Shaping a nanobody against the Gsl2631 protein

How does a binder grip a helical surface where oily side chains lie among charged and polar ones? Covering hydrophobic groups generally pays, while taking water away from a charge is costly unless a partner replaces it. This is the problem posed by a site on the Gsl2631 protein from Cyanophyceae.

The target sequence, possibly one domain of the protein: MDALHPLRLFYQGILQLAVAYYHLGNRNWQGCVILLSTGIERLDYFAPEYLGVDIETLLEQSTACLETLQALGPEGVAAFDPAQIPKIAYIRASNP

The starting nanobody: EVQLVESGGGVVQPGRSLRLSCAASGFTVSSYAMHWVRQAPGKGLEWIGWILVRGVTVYNPSLKSLVTISRDDSTNTLYLQMNSLRAEDTAIYYCARGVLGFDFFLLDYWGKGTLVTVSS

All structures and changes in binding described here are computed predictions, not measurements. Residues are numbered sequentially along each chain, not by an antibody scheme. Every replacement is made in the nanobody, and each trial builds on the running best and is compared with it.

Trial 1. How does G98A, in CDR3, change binding to the target?

Result: It boosts predicted binding and is carried forward. Neither glycine nor alanine here keeps a lasting contact with the target, but the binder's Ala33 now rests against target Glu41. Alanine may help indirectly by limiting the loop's flexibility.

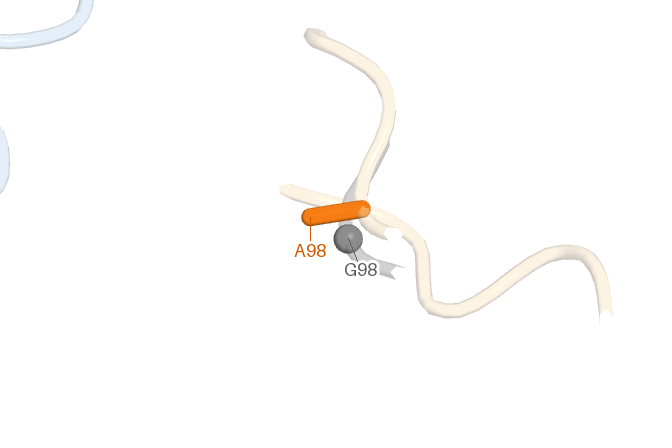
G98A has no target residue near enough to draw; close-ups show old side chains in gray, new ones in orange and target residues in blue. The close-ups each come from a single predicted structure, whose polar contacts are dashed; only those that persist from model to model count as bonds in the text.

Trial 2. Is binding to the target worse or better with L52R, in CDR2?

Result: Far worse, by prediction. Leu52 lies against target Ile40 and Glu41, whereas the variant cannot be placed reliably. Despite the nearby glutamate, a long, charged side chain seems ill suited to this spot.

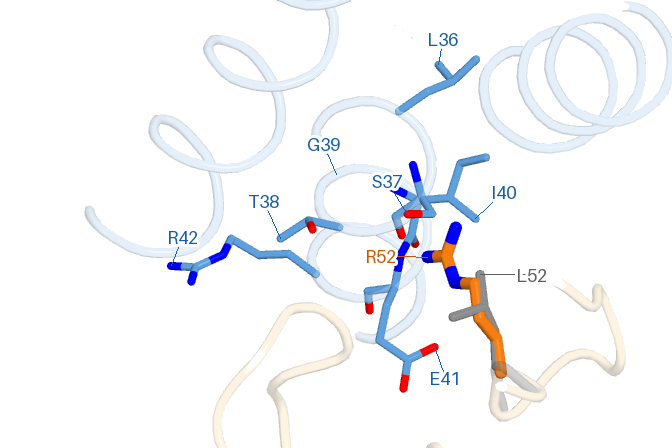
L52R is laid onto the earlier design's pose, beside target Ser37, Ile40 and Glu41.

Trial 3. Is the L52G variant a poorer binder of the target than the running best?

Result: Yes, it is predicted to be far poorer, with no dependable bound structure. Glycine removes the side chain that covers target Ile40 and Glu41. Together with the arginine result, this suggests a need for hydrophobic bulk.

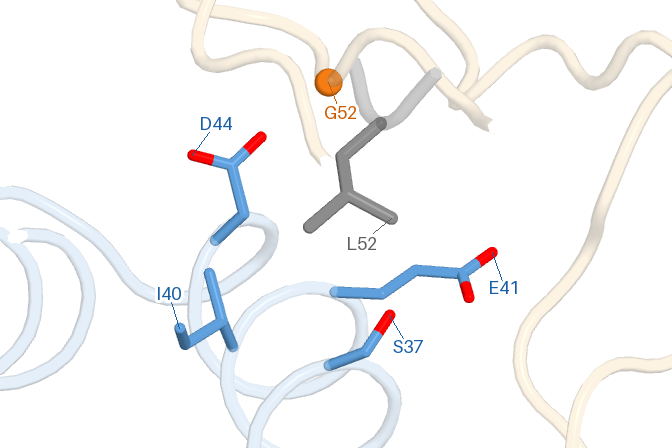
L52G is shown with target Ser37, Ile40, Glu41 and Asp44.

Trial 4. How does V56Y, in CDR2, change binding to the target?

Result: It severely erodes predicted binding. Val56 sits against target Thr63, and with tyrosine no convincing complex emerges. The ring may be too large for the space beside that helix.

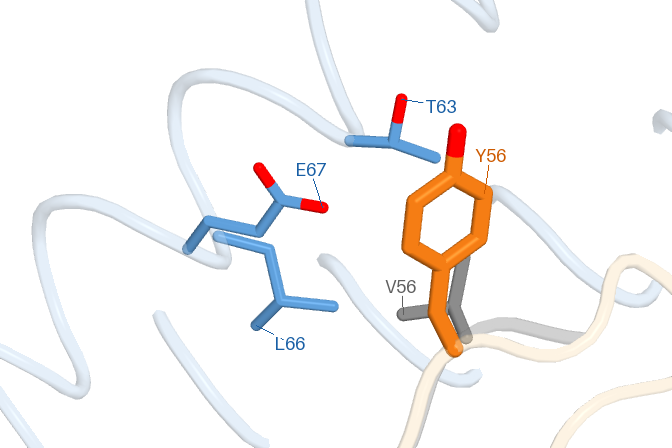
V56Y is shown with target Thr63, Leu66 and Glu67.

Trial 5. Is binding worse or better with L100G, in CDR3?

Result: Neither; predicted binding is about unchanged, and Leu100 stays. Glycine gives up leucine's contact with target Arg42, and the binder's Ala33 and Trp50 leave target Glu41. New contacts may compensate: binder Phe104 meets both target residues, and the backbone of binder Phe102 hydrogen-bonds to Arg42.

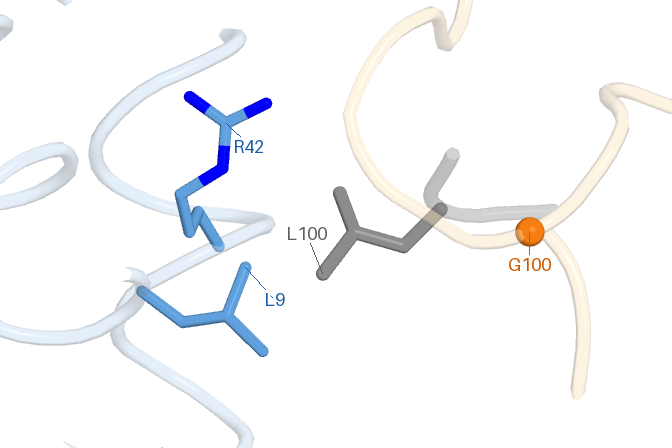
L100G is shown with target Leu9 and Arg42.

Trial 6. Is the variant with Y32S in CDR1 and V58I in CDR2 a poorer binder than the running best?

Result: Yes, a poorer one in the prediction. Position 32 has no lasting target contact with either side chain. Ile58 keeps valine's contacts with target Leu66 and Gln70 and also reaches Ser37, while the backbone of binder Phe102 bonds to target Arg42. These gains do not explain the decline, and neither replacement can be singled out.

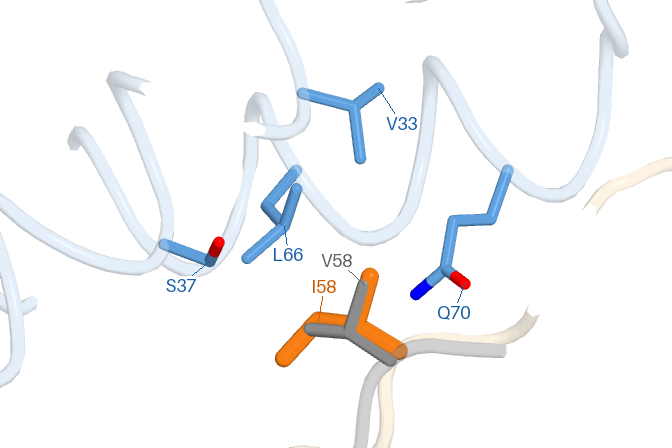
V58I is shown with target Val33, Ser37, Leu66 and Gln70.

Trial 7. What do T57N in CDR2, with F102Y and F104D in CDR3, do to binding?

Result: They sharply erode predicted binding, leaving the nanobody's placement uncertain. In the running best, the Thr57 backbone bonds to target Gln70, Phe102 leans on target His5, and Phe104 grazes target Arg42. All three replacements add polarity, but their separate effects are unknown here.

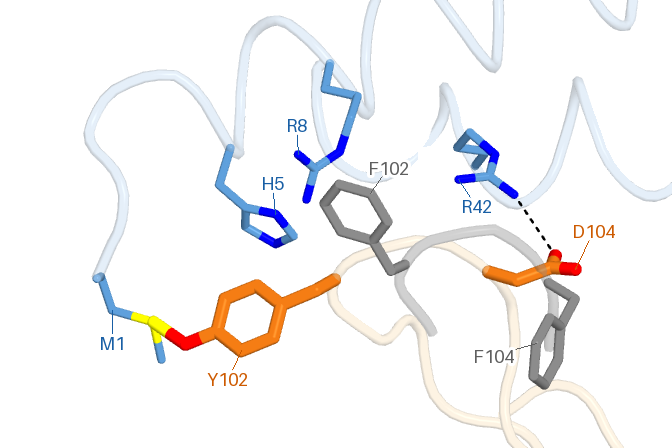
F102Y and F104D are shown with target Met1, His5, Arg8 and Arg42.

Trial 8. Is binding worse or better with A33S in CDR1 and V53Y in CDR2?

Result: Better, as modelled, and both join the running best. Tyr53 retains valine's packing and backbone hydrogen bond with target Glu41 and extends to Asp44. Ser33 only brushes Glu41, where alanine sits closer.

Elsewhere in the binder, Trp50 trades target Thr38 and Glu41 for Ile34, Leu100 gains target Thr38, the Gly101 backbone bonds to target Gln16, and Leu52 leaves target Ile40. The benefit could come from either replacement or from this wider resettling.

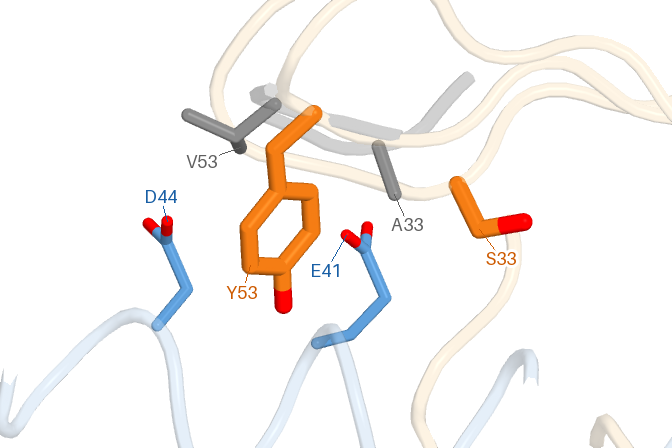
V53Y and A33S are shown with target Glu41 and Asp44.

Trial 9. Is the variant with G101Y and F102K, both in CDR3, a poorer binder than the running best?

Result: Yes, far poorer by prediction, and no reliable complex forms. In the running best, Gly101 bonds to target Gln16, and Phe102 now nestles among target Gln12, Leu15, Gln16, Val19 and Leu35, its backbone bonding to Gln16 and Thr38. Lysine would bring charge into that partly oily patch, and tyrosine may crowd the loop.

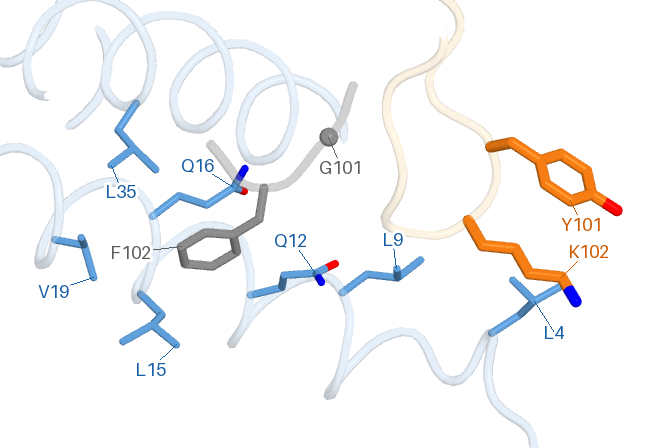
F102K and G101Y are laid onto the earlier design's pose, near target Gln12, Leu15, Gln16, Val19 and Leu35.

Trial 10. How does L100V, in CDR3, change binding to the target?

Result: It erodes predicted binding. Valine still touches target Thr38 and Glu41, but a backbone hydrogen bond replaces leucine's packing against Arg42, and binder Phe102 loses target Gln12. Leucine's reach may matter in the present arrangement, although glycine's neutral result in an earlier design argues against a general rule.

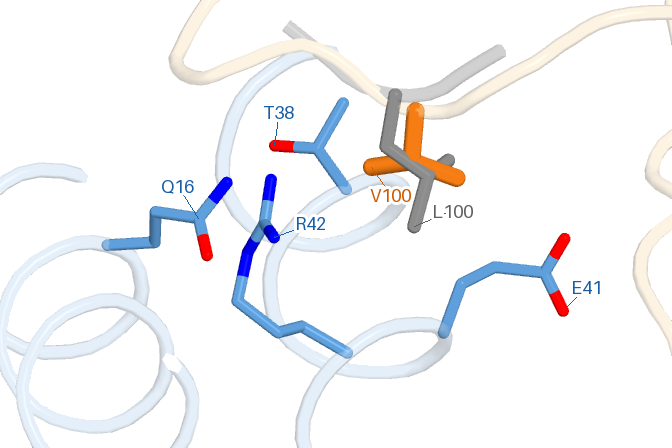
L100V is shown with target Gln16, Thr38, Glu41 and Arg42.

Trial 11. Is binding worse or better with W50S in CDR2 and F102H in CDR3?

Result: Much worse in the prediction, with no settled bound position. Trp50 covers target Ile34 and Ser37 and hydrogen-bonds to the latter, a span that serine probably cannot match. Histidine offers a more polar ring to the patch around target Leu15, Val19 and Leu35. Either change could be responsible.

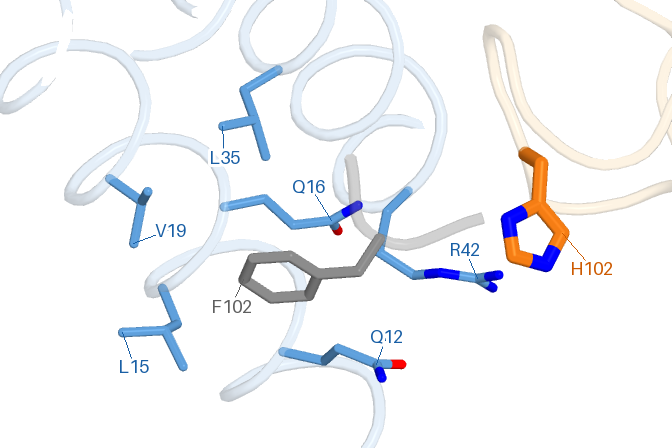
F102H is laid onto the earlier design's pose, near target Gln12, Leu15, Gln16, Val19 and Leu35.

Trial 12. Is the variant with S33G in CDR1 and F102R in CDR3 a poorer binder than the running best?

Result: Yes, it is computed to be far poorer and cannot be positioned with confidence. Ser33 only skims target Glu41, while Phe102 lies against target Leu15, Val19 and Leu35, among others. A charge in place of that ring is the likelier cause, though the trial does not isolate it.

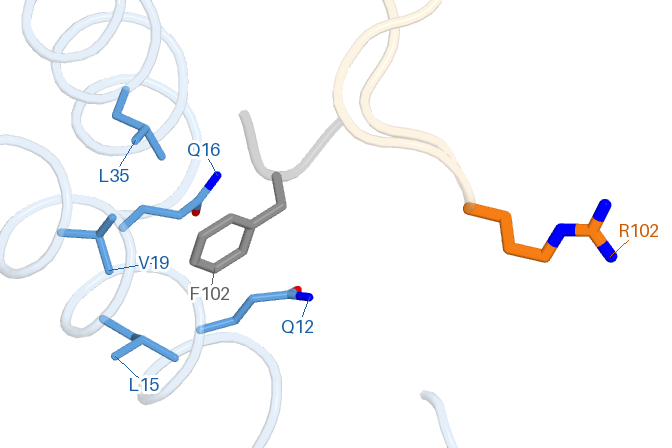
F102R is laid onto the earlier design's pose, near target Gln12, Leu15, Gln16, Val19 and Leu35.

Trial 13. How do Y53H in CDR2 and F105Q in CDR3 change binding?

Result: They weaken predicted binding. His53 keeps tyrosine's contacts and adds hydrogen bonds to target Glu41 and Asp44. However, Phe105 presses on target Ser37 and Thr38, whereas Gln105 scarcely reaches Thr38 and Glu41.

The nanobody also shifts. Its Leu52 gains target Ile40 and its Arg54 settles against target Asp44 and Leu59, but its Trp50 loses target Ile34 and the bond to Ser37, and its Leu100 leaves target Thr38. The added hydrogen bonds apparently do not repay these losses.

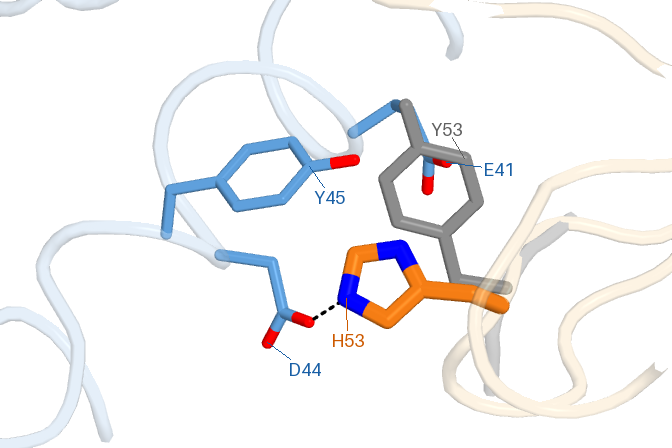
Y53H is shown with target Glu41, Asp44 and Tyr45.

Trial 14. Is binding worse or better with F102Y alone?

Result: Far worse, as modelled. Tyrosine keeps target Gln12 and the backbone bond to Gln16, but loses phenylalanine's packing with Leu15, Gln16, Val19 and Leu35 and its bond to Thr38. The backbone of binder Gly101 switches from target Gln16 to Arg42. Only a hydroxyl is added, which suggests that the patch is too tight or too oily for it.

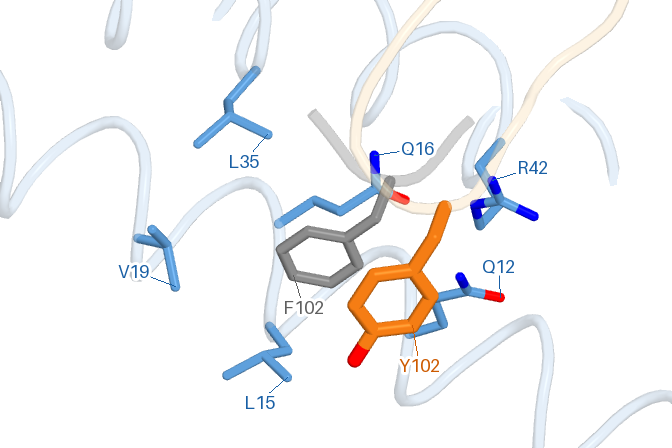
F102Y is shown with target Gln12, Leu15, Gln16, Val19, Leu35 and Arg42.

Trial 15. Is the variant with L52F and Y53V in CDR2 and F104G in CDR3 a poorer binder than the running best?

Result: No, it is a better predicted binder, and all three replacements are kept. Phe52 holds leucine's contacts with target Ser37 and Glu41 and adds Ile40 and Leu66, consistent with a preference for hydrophobic bulk. Val53, the starting residue restored, lacks tyrosine's backbone bond to target Glu41 but lies against Ile40, Glu41 and Asp44. Position 104 remains marginal, near target Ile34 and Thr38 and now Leu35.

The gain comes even though binder Phe102 loses target Gln12, Leu15 and its bond to Gln16. No single replacement can be credited.

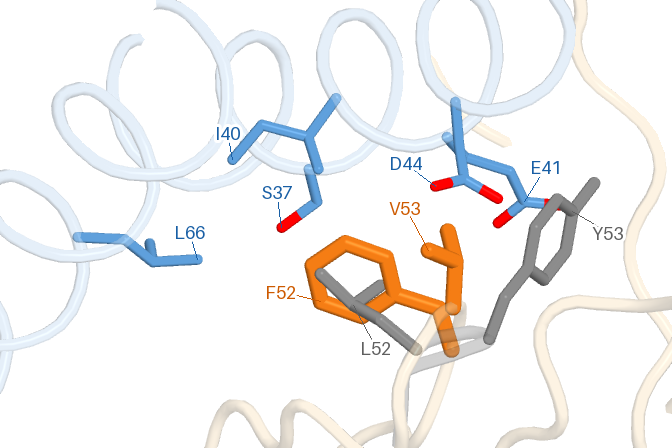
L52F and Y53V are shown with target Ser37, Ile40, Glu41, Asp44 and Leu66.

Trial 16. How do W50K, F52T and R54H, all in CDR2, change binding?

Result: They greatly erode predicted binding, and no trustworthy complex emerges. They remove the rings covering target Ile34, Ser37, Ile40, Glu41 and Leu66, along with the arginine that forms salt bridges to target Asp44 and Glu56. Histidine, shorter and mostly neutral, is unlikely to preserve those bridges, but each replacement's share is unknown.

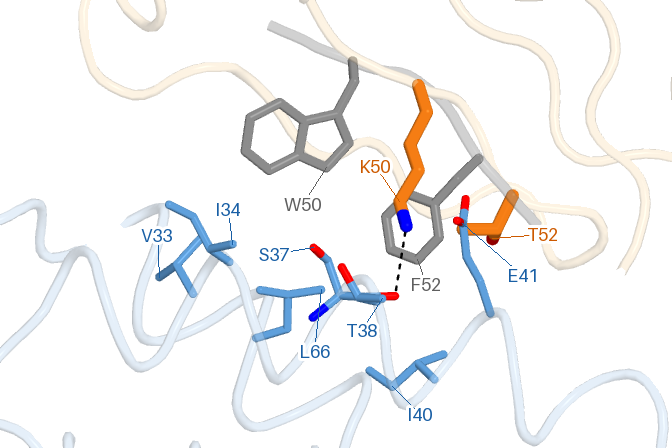
W50K and F52T are shown with target Ile34, Ser37, Ile40, Glu41 and Leu66.

The overall best design comes from trial 15 and differs from the start by A33S, L52F, G98A and F104G. It is predicted to bind far better than the start, with a confidently modelled interface.

Its sequence: EVQLVESGGGVVQPGRSLRLSCAASGFTVSSYSMHWVRQAPGKGLEWIGWIFVRGVTVYNPSLKSLVTISRDDSTNTLYLQMNSLRAEDTAIYYCARAVLGFDGFLLDYWGKGTLVTVSS

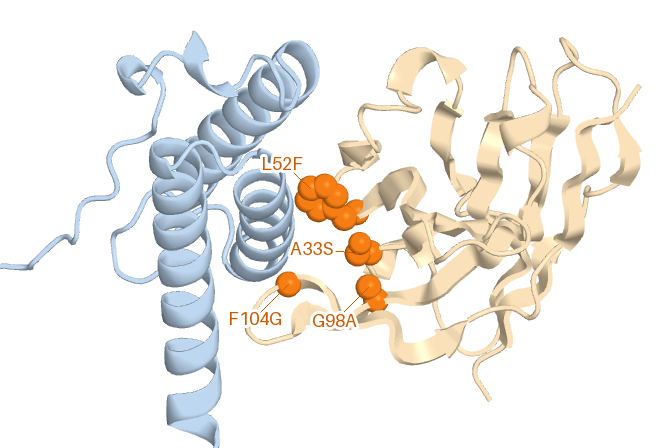
The whole final complex shows the target in pale blue, the binder in pale orange and side chains that differ from the start as orange spheres.

The predictions favor an interface carried mainly by CDR2. Large hydrophobic side chains suit its center, with Trp50 over target Ile34 and Ser37, and Phe52 reaching target Ile40 and Leu66. Position 53 accepts valine or tyrosine, Arg54 pairs with target Asp44 and Glu56, and compact valines serve at 56 and 58. The backbones of binder Thr57 and Tyr59 bond to target Gln70, while framework Pro61 rests on target Trp29 and Pro74.

In CDR3, the predictions favor Ala98 as indirect support, with hydrophobic Leu100 and Phe105 around target Thr38. They also favor keeping Phe102, although it is not among the final model's main contacts. They disfavor arginine or glycine at 52, tyrosine at 56, added polarity at 102, and combinations that exchange the interface's hydrophobic rings for polar groups.